Researcher: How can a binder cover an oily patch ringed by both positive and negative charges? That is the problem on this tetratricopeptide repeat-containing protein from Syntrophobacteraceae.

The target sequence is: MAGKGLLSCLQKRDLLNRSAVSVDELLDWGRRYEQEGRIHDAVDFYEKAQAREEMERLMDVAVQEGDSFLLRRLSHILGIDPEPQIWRSLADRAHELGKELFCEQALKQVEPQEPSPDPA

The starting 70-residue minibinder is: SEYLTIEEAKTILSSVANKVDDKKFPRFKEVAKEILKFAEKNGPLSKEIFLEVFRSLGEDPEDEAKKLLQ

Predicted structure:
């Protein structure tokens, strides 16, 4: 792990726990983790950097990979409530990949509720 | 076998909990609850899917889970 240009577990926790760390350094580490396919670890760095654009891009990645936990995590961090069709697309992708737990979780985010307040 | 019983999953989740830092622990609890609820409803859980979920918690929890699943 540490030999691939990534931090050791201790180094990562130490960096993320520092009160003063460069946004540029956090972004660089996030991109390195993303390049290694460690998307959830990349989010740890992007979240601390407050890198909204990077995390919004990763919401699209979550849909494409059927990763309902990633989409939920990013939506919580960003305060974005994905439309039901986004969750359904993720669920379809997760199903195609054989990831039924992810599919079920995504479908729980979709509520068939359509309140239609009538103007009196 | 390539599947876990619910009791095996509970044992692994308990062990991984010791590797999850305090910042991530609330998310770990939600994930663990969802895994067990899925397994109660659908029966034995694929080891591959179980590991995929641990990737959502980061490198340390995933490594611990791999050791326990070997």

Modeller: The structures here are computer models, and every effect on binding is predicted from them, not measured. Initially, binder helices 2 and 3 cover target F69, L101 and F102, with salt bridges around them. Every swap is in the binder, and I label target residues as such.

Researcher: What happens with K41Q and E59N?

Modeller: Predicted affinity decreases sharply. K41 on helix 2 pairs with target E104, while loop residue E59 makes a backbone hydrogen bond to target D41 despite their like charges. Neutral amides cannot form salt bridges, which may matter, but the mutant has no reliable placement to inspect. The start remains the baseline.

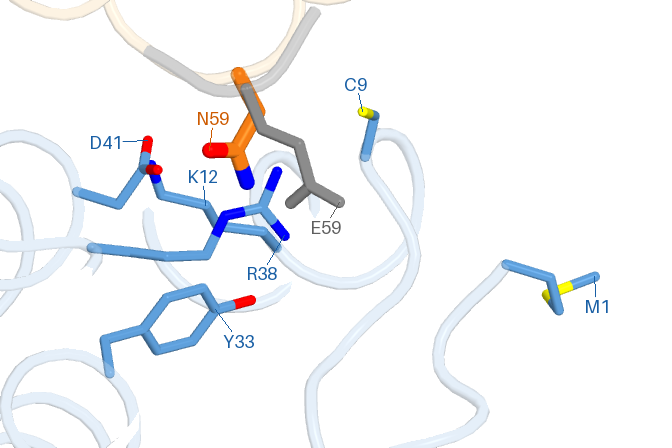
E59N near target C9, R38 and D41, with the old side chain gray, the new one orange and target residues blue. Dashes in these pictures mark polar contacts in a single prediction; a bond that most other predictions lack is treated as absent in the text.

Researcher: And D21E with E34S?

Modeller: This mutant ranks higher and becomes the baseline. On helix 2, E34's salt bridge to target R72 gives way to a serine that touches target F69 and hydrogen-bonds to target Q105. E30 gains packing against target R72, and E59 loses its contacts with target D41. Loop position 21 only grazes target R13 either way, so the smaller residue at 34 is the likelier cause.

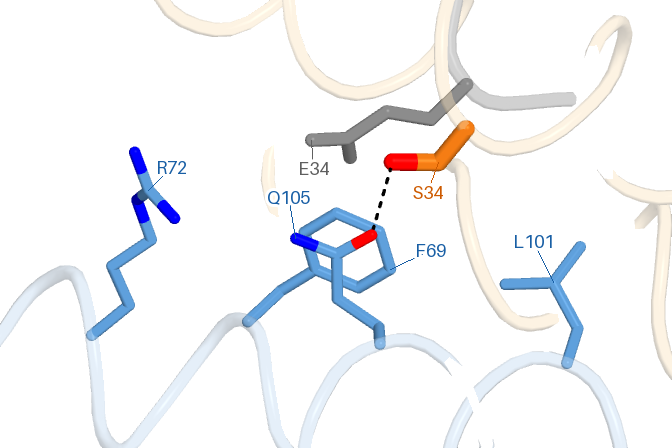
E34S beside target F69, R72 and Q105.

Researcher: What about V31I and F38K?

Modeller: The predicted effect is strongly negative, with no dependable binding arrangement. In the baseline, these helix 2 residues cover the patch: V31 meets target F69, and F38 meets target E100, L101 and E104. Lysine may cover it poorly despite the nearby acids, or isoleucine may crowd it.

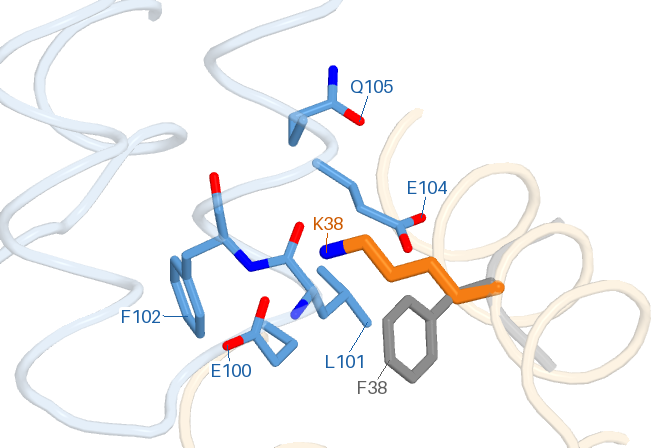
F38K, overlaid on the earlier pose, near target E100, L101 and E104.

Researcher: How do K24R and E52F fare?

Modeller: They rank far lower, and the binder's position becomes uncertain. K24 on helix 2 normally pairs with target D44, while E52 on helix 3 pairs with target K99 and rests against target F102. Arginine keeps the charge but changes its geometry, and phenylalanine removes a charge altogether. Either could be costly.

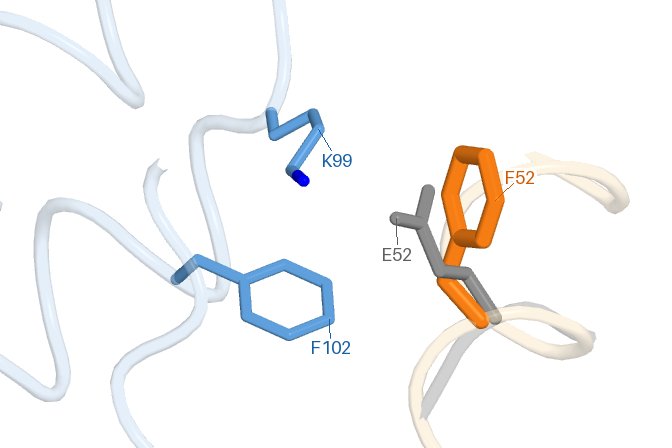
E52F, overlaid on the earlier pose, beside target K99 and F102.

Researcher: Suppose we take S34Y and E52Y.

Modeller: That is predicted to destabilize the complex greatly, leaving no trustworthy pose. Tyrosine may be too bulky where S34 meets target F69 and Q105, and it cannot replace E52's salt bridge to target K99.

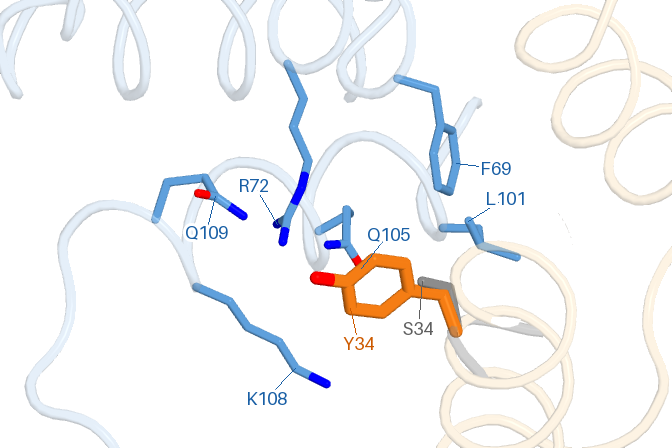
S34Y, overlaid on the earlier pose, near target F69, R72 and Q105.

Researcher: What do E30F and P61F do?

Modeller: Predicted affinity increases, and both swaps join the baseline. Position 30 on helix 2 loses its salt bridge to target R72, but the ring lies against target F69, R72 and Q105. Aromatic faces suit both other rings and arginine, which plausibly helps. On helix 4, P61 has no lasting contact and F61 merely brushes target R13, though its contribution cannot be separated.

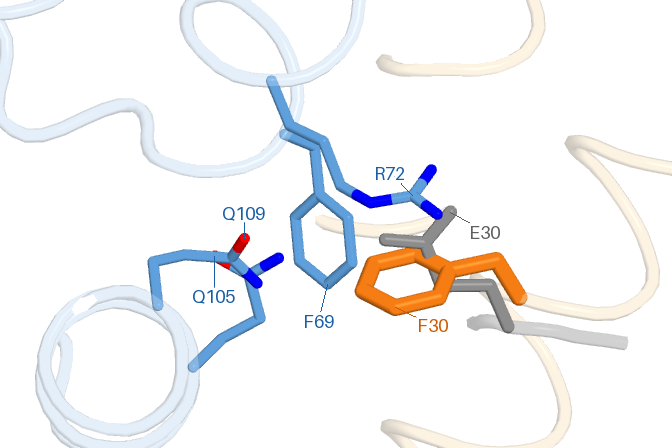
E30F among target F69, R72 and Q105.

Researcher: And E21I with E52R?

Modeller: The mutant ranks far lower and cannot be placed with confidence. In this baseline, E21 forms a salt bridge with target R13, as E52 does with target K99. Both acids disappear, and arginine may also repel that lysine.

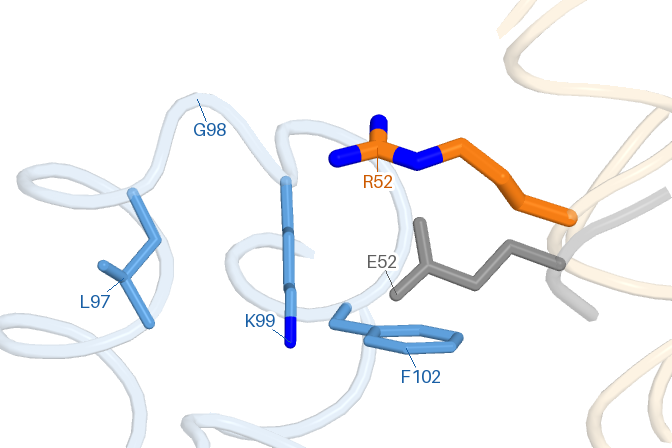
E52R near target K99 and F102.

Researcher: What about F38Y and E52N?

Modeller: Predicted affinity decreases steeply. Y38 keeps the packing against target E100, L101 and E104, while N52 retains target F102 but loses target K99. The missing salt bridge is the visible suspect, although tyrosine's hydroxyl could carry its own cost.

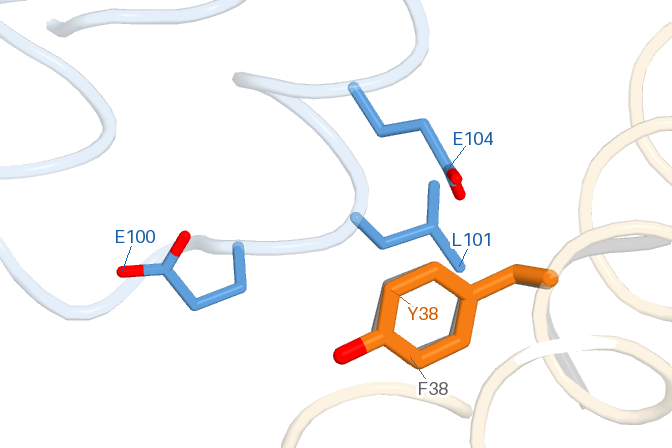
F38Y against target E100, L101 and E104.

Researcher: How about I35N and D60A?

Modeller: Their predicted effect is strongly negative. On helix 2, I35 only grazes target L101, whereas N35 presses a polar group against that oily residue. In the loop, A60 still touches target C9 but loses both the salt bridge to target R13 and the like-charge encounter with target D41. The blame cannot be divided from this pair.

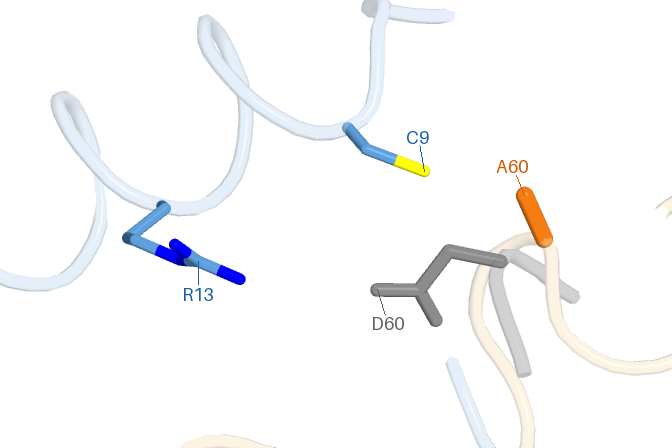
D60A beside target C9 and R13.

Researcher: What follows from F30K and D60E?

Modeller: They are predicted to destabilize the complex severely, and no clear pose emerges. Lysine replaces the ring beside target R72 with a potentially repulsive charge. Glutamate keeps the charge with which D60 engages target R13, but lengthens its reach.

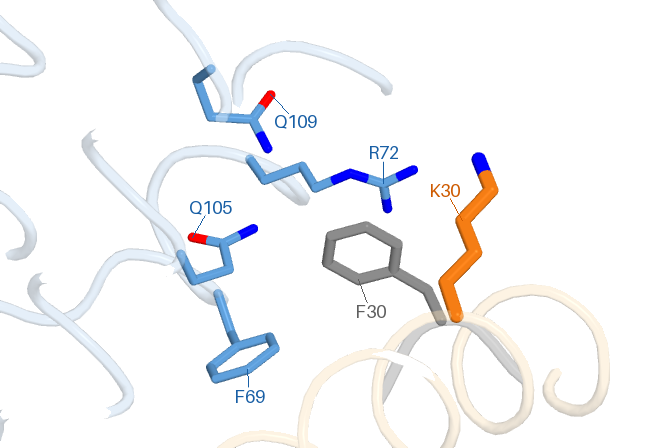
F30K, overlaid on the earlier pose, near target F69, R72 and Q105.

Researcher: And F30L with F38I?

Modeller: This ranks far lower, again without a reliable placement. Both side chains stay hydrophobic, so oiliness alone seems insufficient. At least one flat ring, F30 against target F69 and R72 or F38 against target L101, probably matters for its shape.

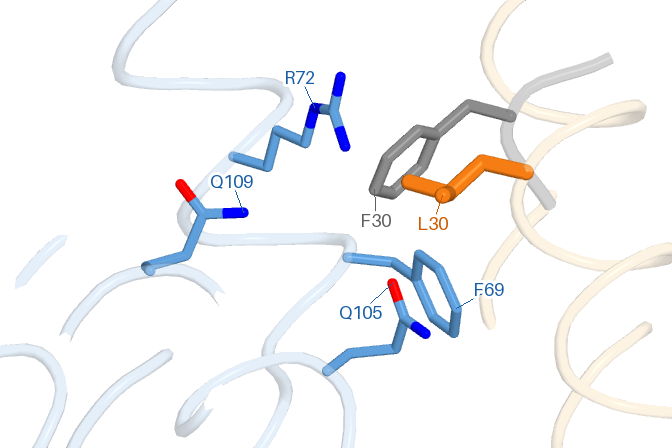
F30L beside target F69, R72 and Q105.

Researcher: What do K19E and V53I give?

Modeller: Predicted affinity decreases. Position 19 on helix 1 skims target R13 with either charge. On helix 3, I53 meets target F69, L101 and F102 just as valine does, but binder I49 loses target L101. Perhaps the added bulk disturbs neighboring packing.

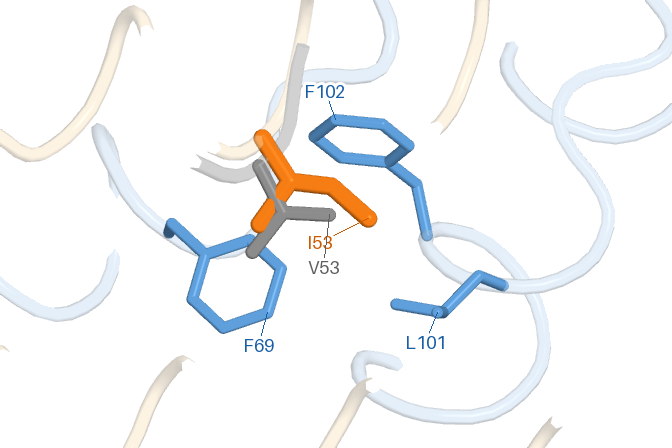
V53I against target F69, L101 and F102.

Researcher: How do S34M and K37D compare?

Modeller: They rank lower. M34 keeps target F69 and adds packing on target Q105, while the swap at 37, also on helix 2, removes a like charge near target K108 and leaves no stable contact. Both look helpful, so the contacts do not explain this result.

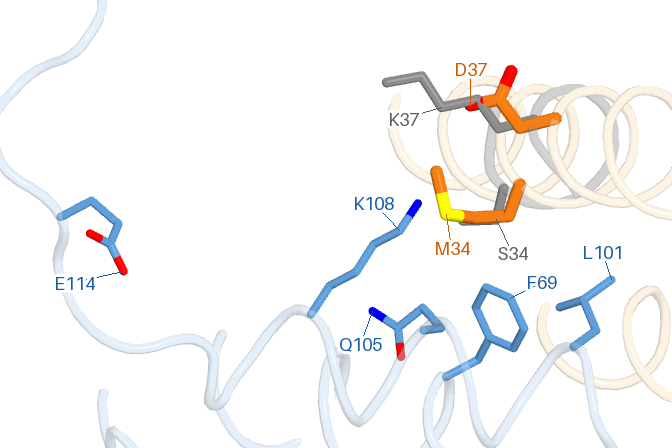
S34M and K37D near target F69, Q105 and K108.

Researcher: What about I35D and K41E?

Modeller: The predicted effect is heavily negative, and the pose is unresolved. I35 lies at the edge of target L101, and K41 pairs with target E104. The swaps would put one acid near an oily surface and another facing an acid, both plausibly unfavorable.

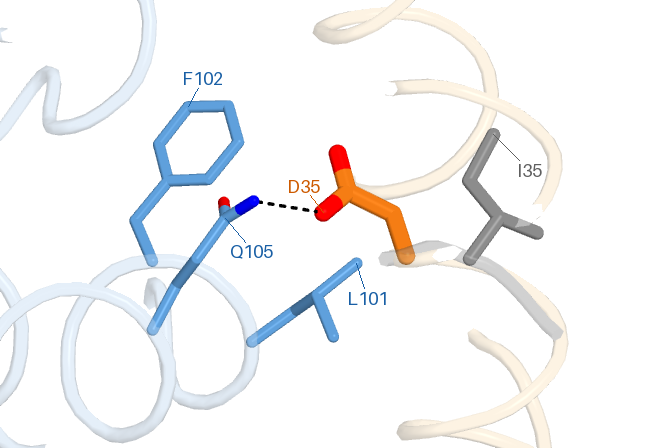
I35D near target L101, F102 and Q105.

Researcher: And L51V with D60S?

Modeller: These are predicted to stabilize the complex, and the mutant becomes the baseline. Position 51 on helix 3 has no persistent target contact either way. S60 only brushes target C9 and R38, giving up the salt bridge to target R13 and the like charge near target D41. Elsewhere, R27 pairs with target D44, and S34 and N42 hydrogen-bond to target Q105 and E104 respectively, so the benefit may be indirect. D60's salt bridge looks dispensable, casting suspicion on I35N in the earlier pair.

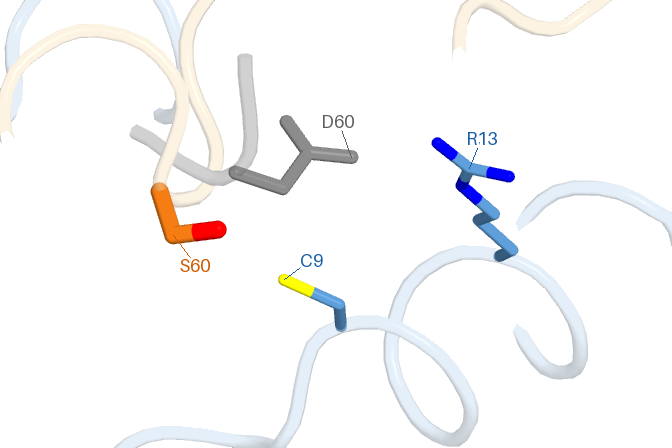
D60S beside target C9 and R13.

Researcher: What happens with N42H and I49D?

Modeller: Predicted affinity decreases. H42 on helix 2 preserves the hydrogen bond to target E104. On helix 3, D49 abandons isoleucine's packing on target L101 and scarcely reaches target G98, K99 and E100. Lost hydrophobic cover is a likely cause, though R27 and E59 also lose contacts.

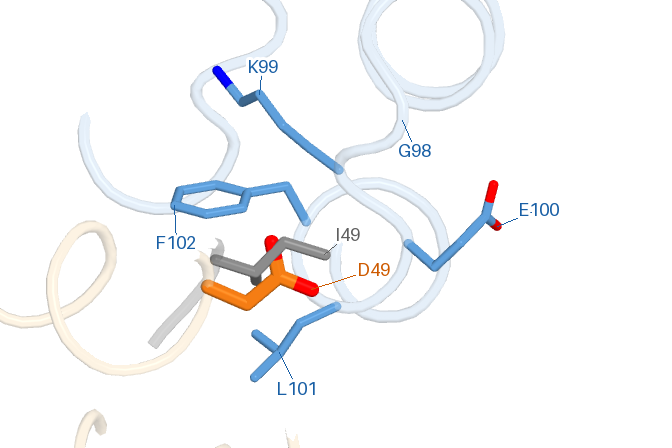
I49D near target G98, K99, E100 and L101.

Researcher: Which design is best overall?

Modeller: The one carrying D21E, E30F, E34S, L51V, D60S and P61F, which ranks far higher than the start and has a confidently predicted interface.

Its sequence is: SEYLTIEEAKTILSSVANKVEDKKFPRFKFVAKSILKFAEKNGPLSKEIFVEVFRSLGESFEDEAKKLLQ

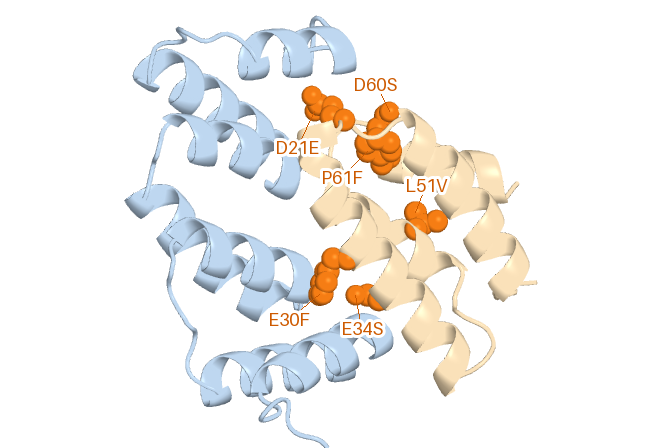
The final complex, with the target pale blue, the binder pale orange and side chains that differ from the start as orange spheres.

Researcher: So what does this target want from a binder?

Modeller: The predictions favor a closely fitted cover over target F69, L101 and F102: phenylalanines at binder positions 30 and 38, valines at 31 and 53, isoleucines at 35 and 49, and a small serine at 34. Around it they favor complementary charges, with E21, K24, K41 and E52 facing target R13, D44, E104 and K99 respectively, while position 60 can be neutral. Because the swaps come in pairs, these individual preferences are inferences. They argue against adding charge or bulk over the patch, replacing the rings with branched chains, or giving up the acid at 52 or the base at 41.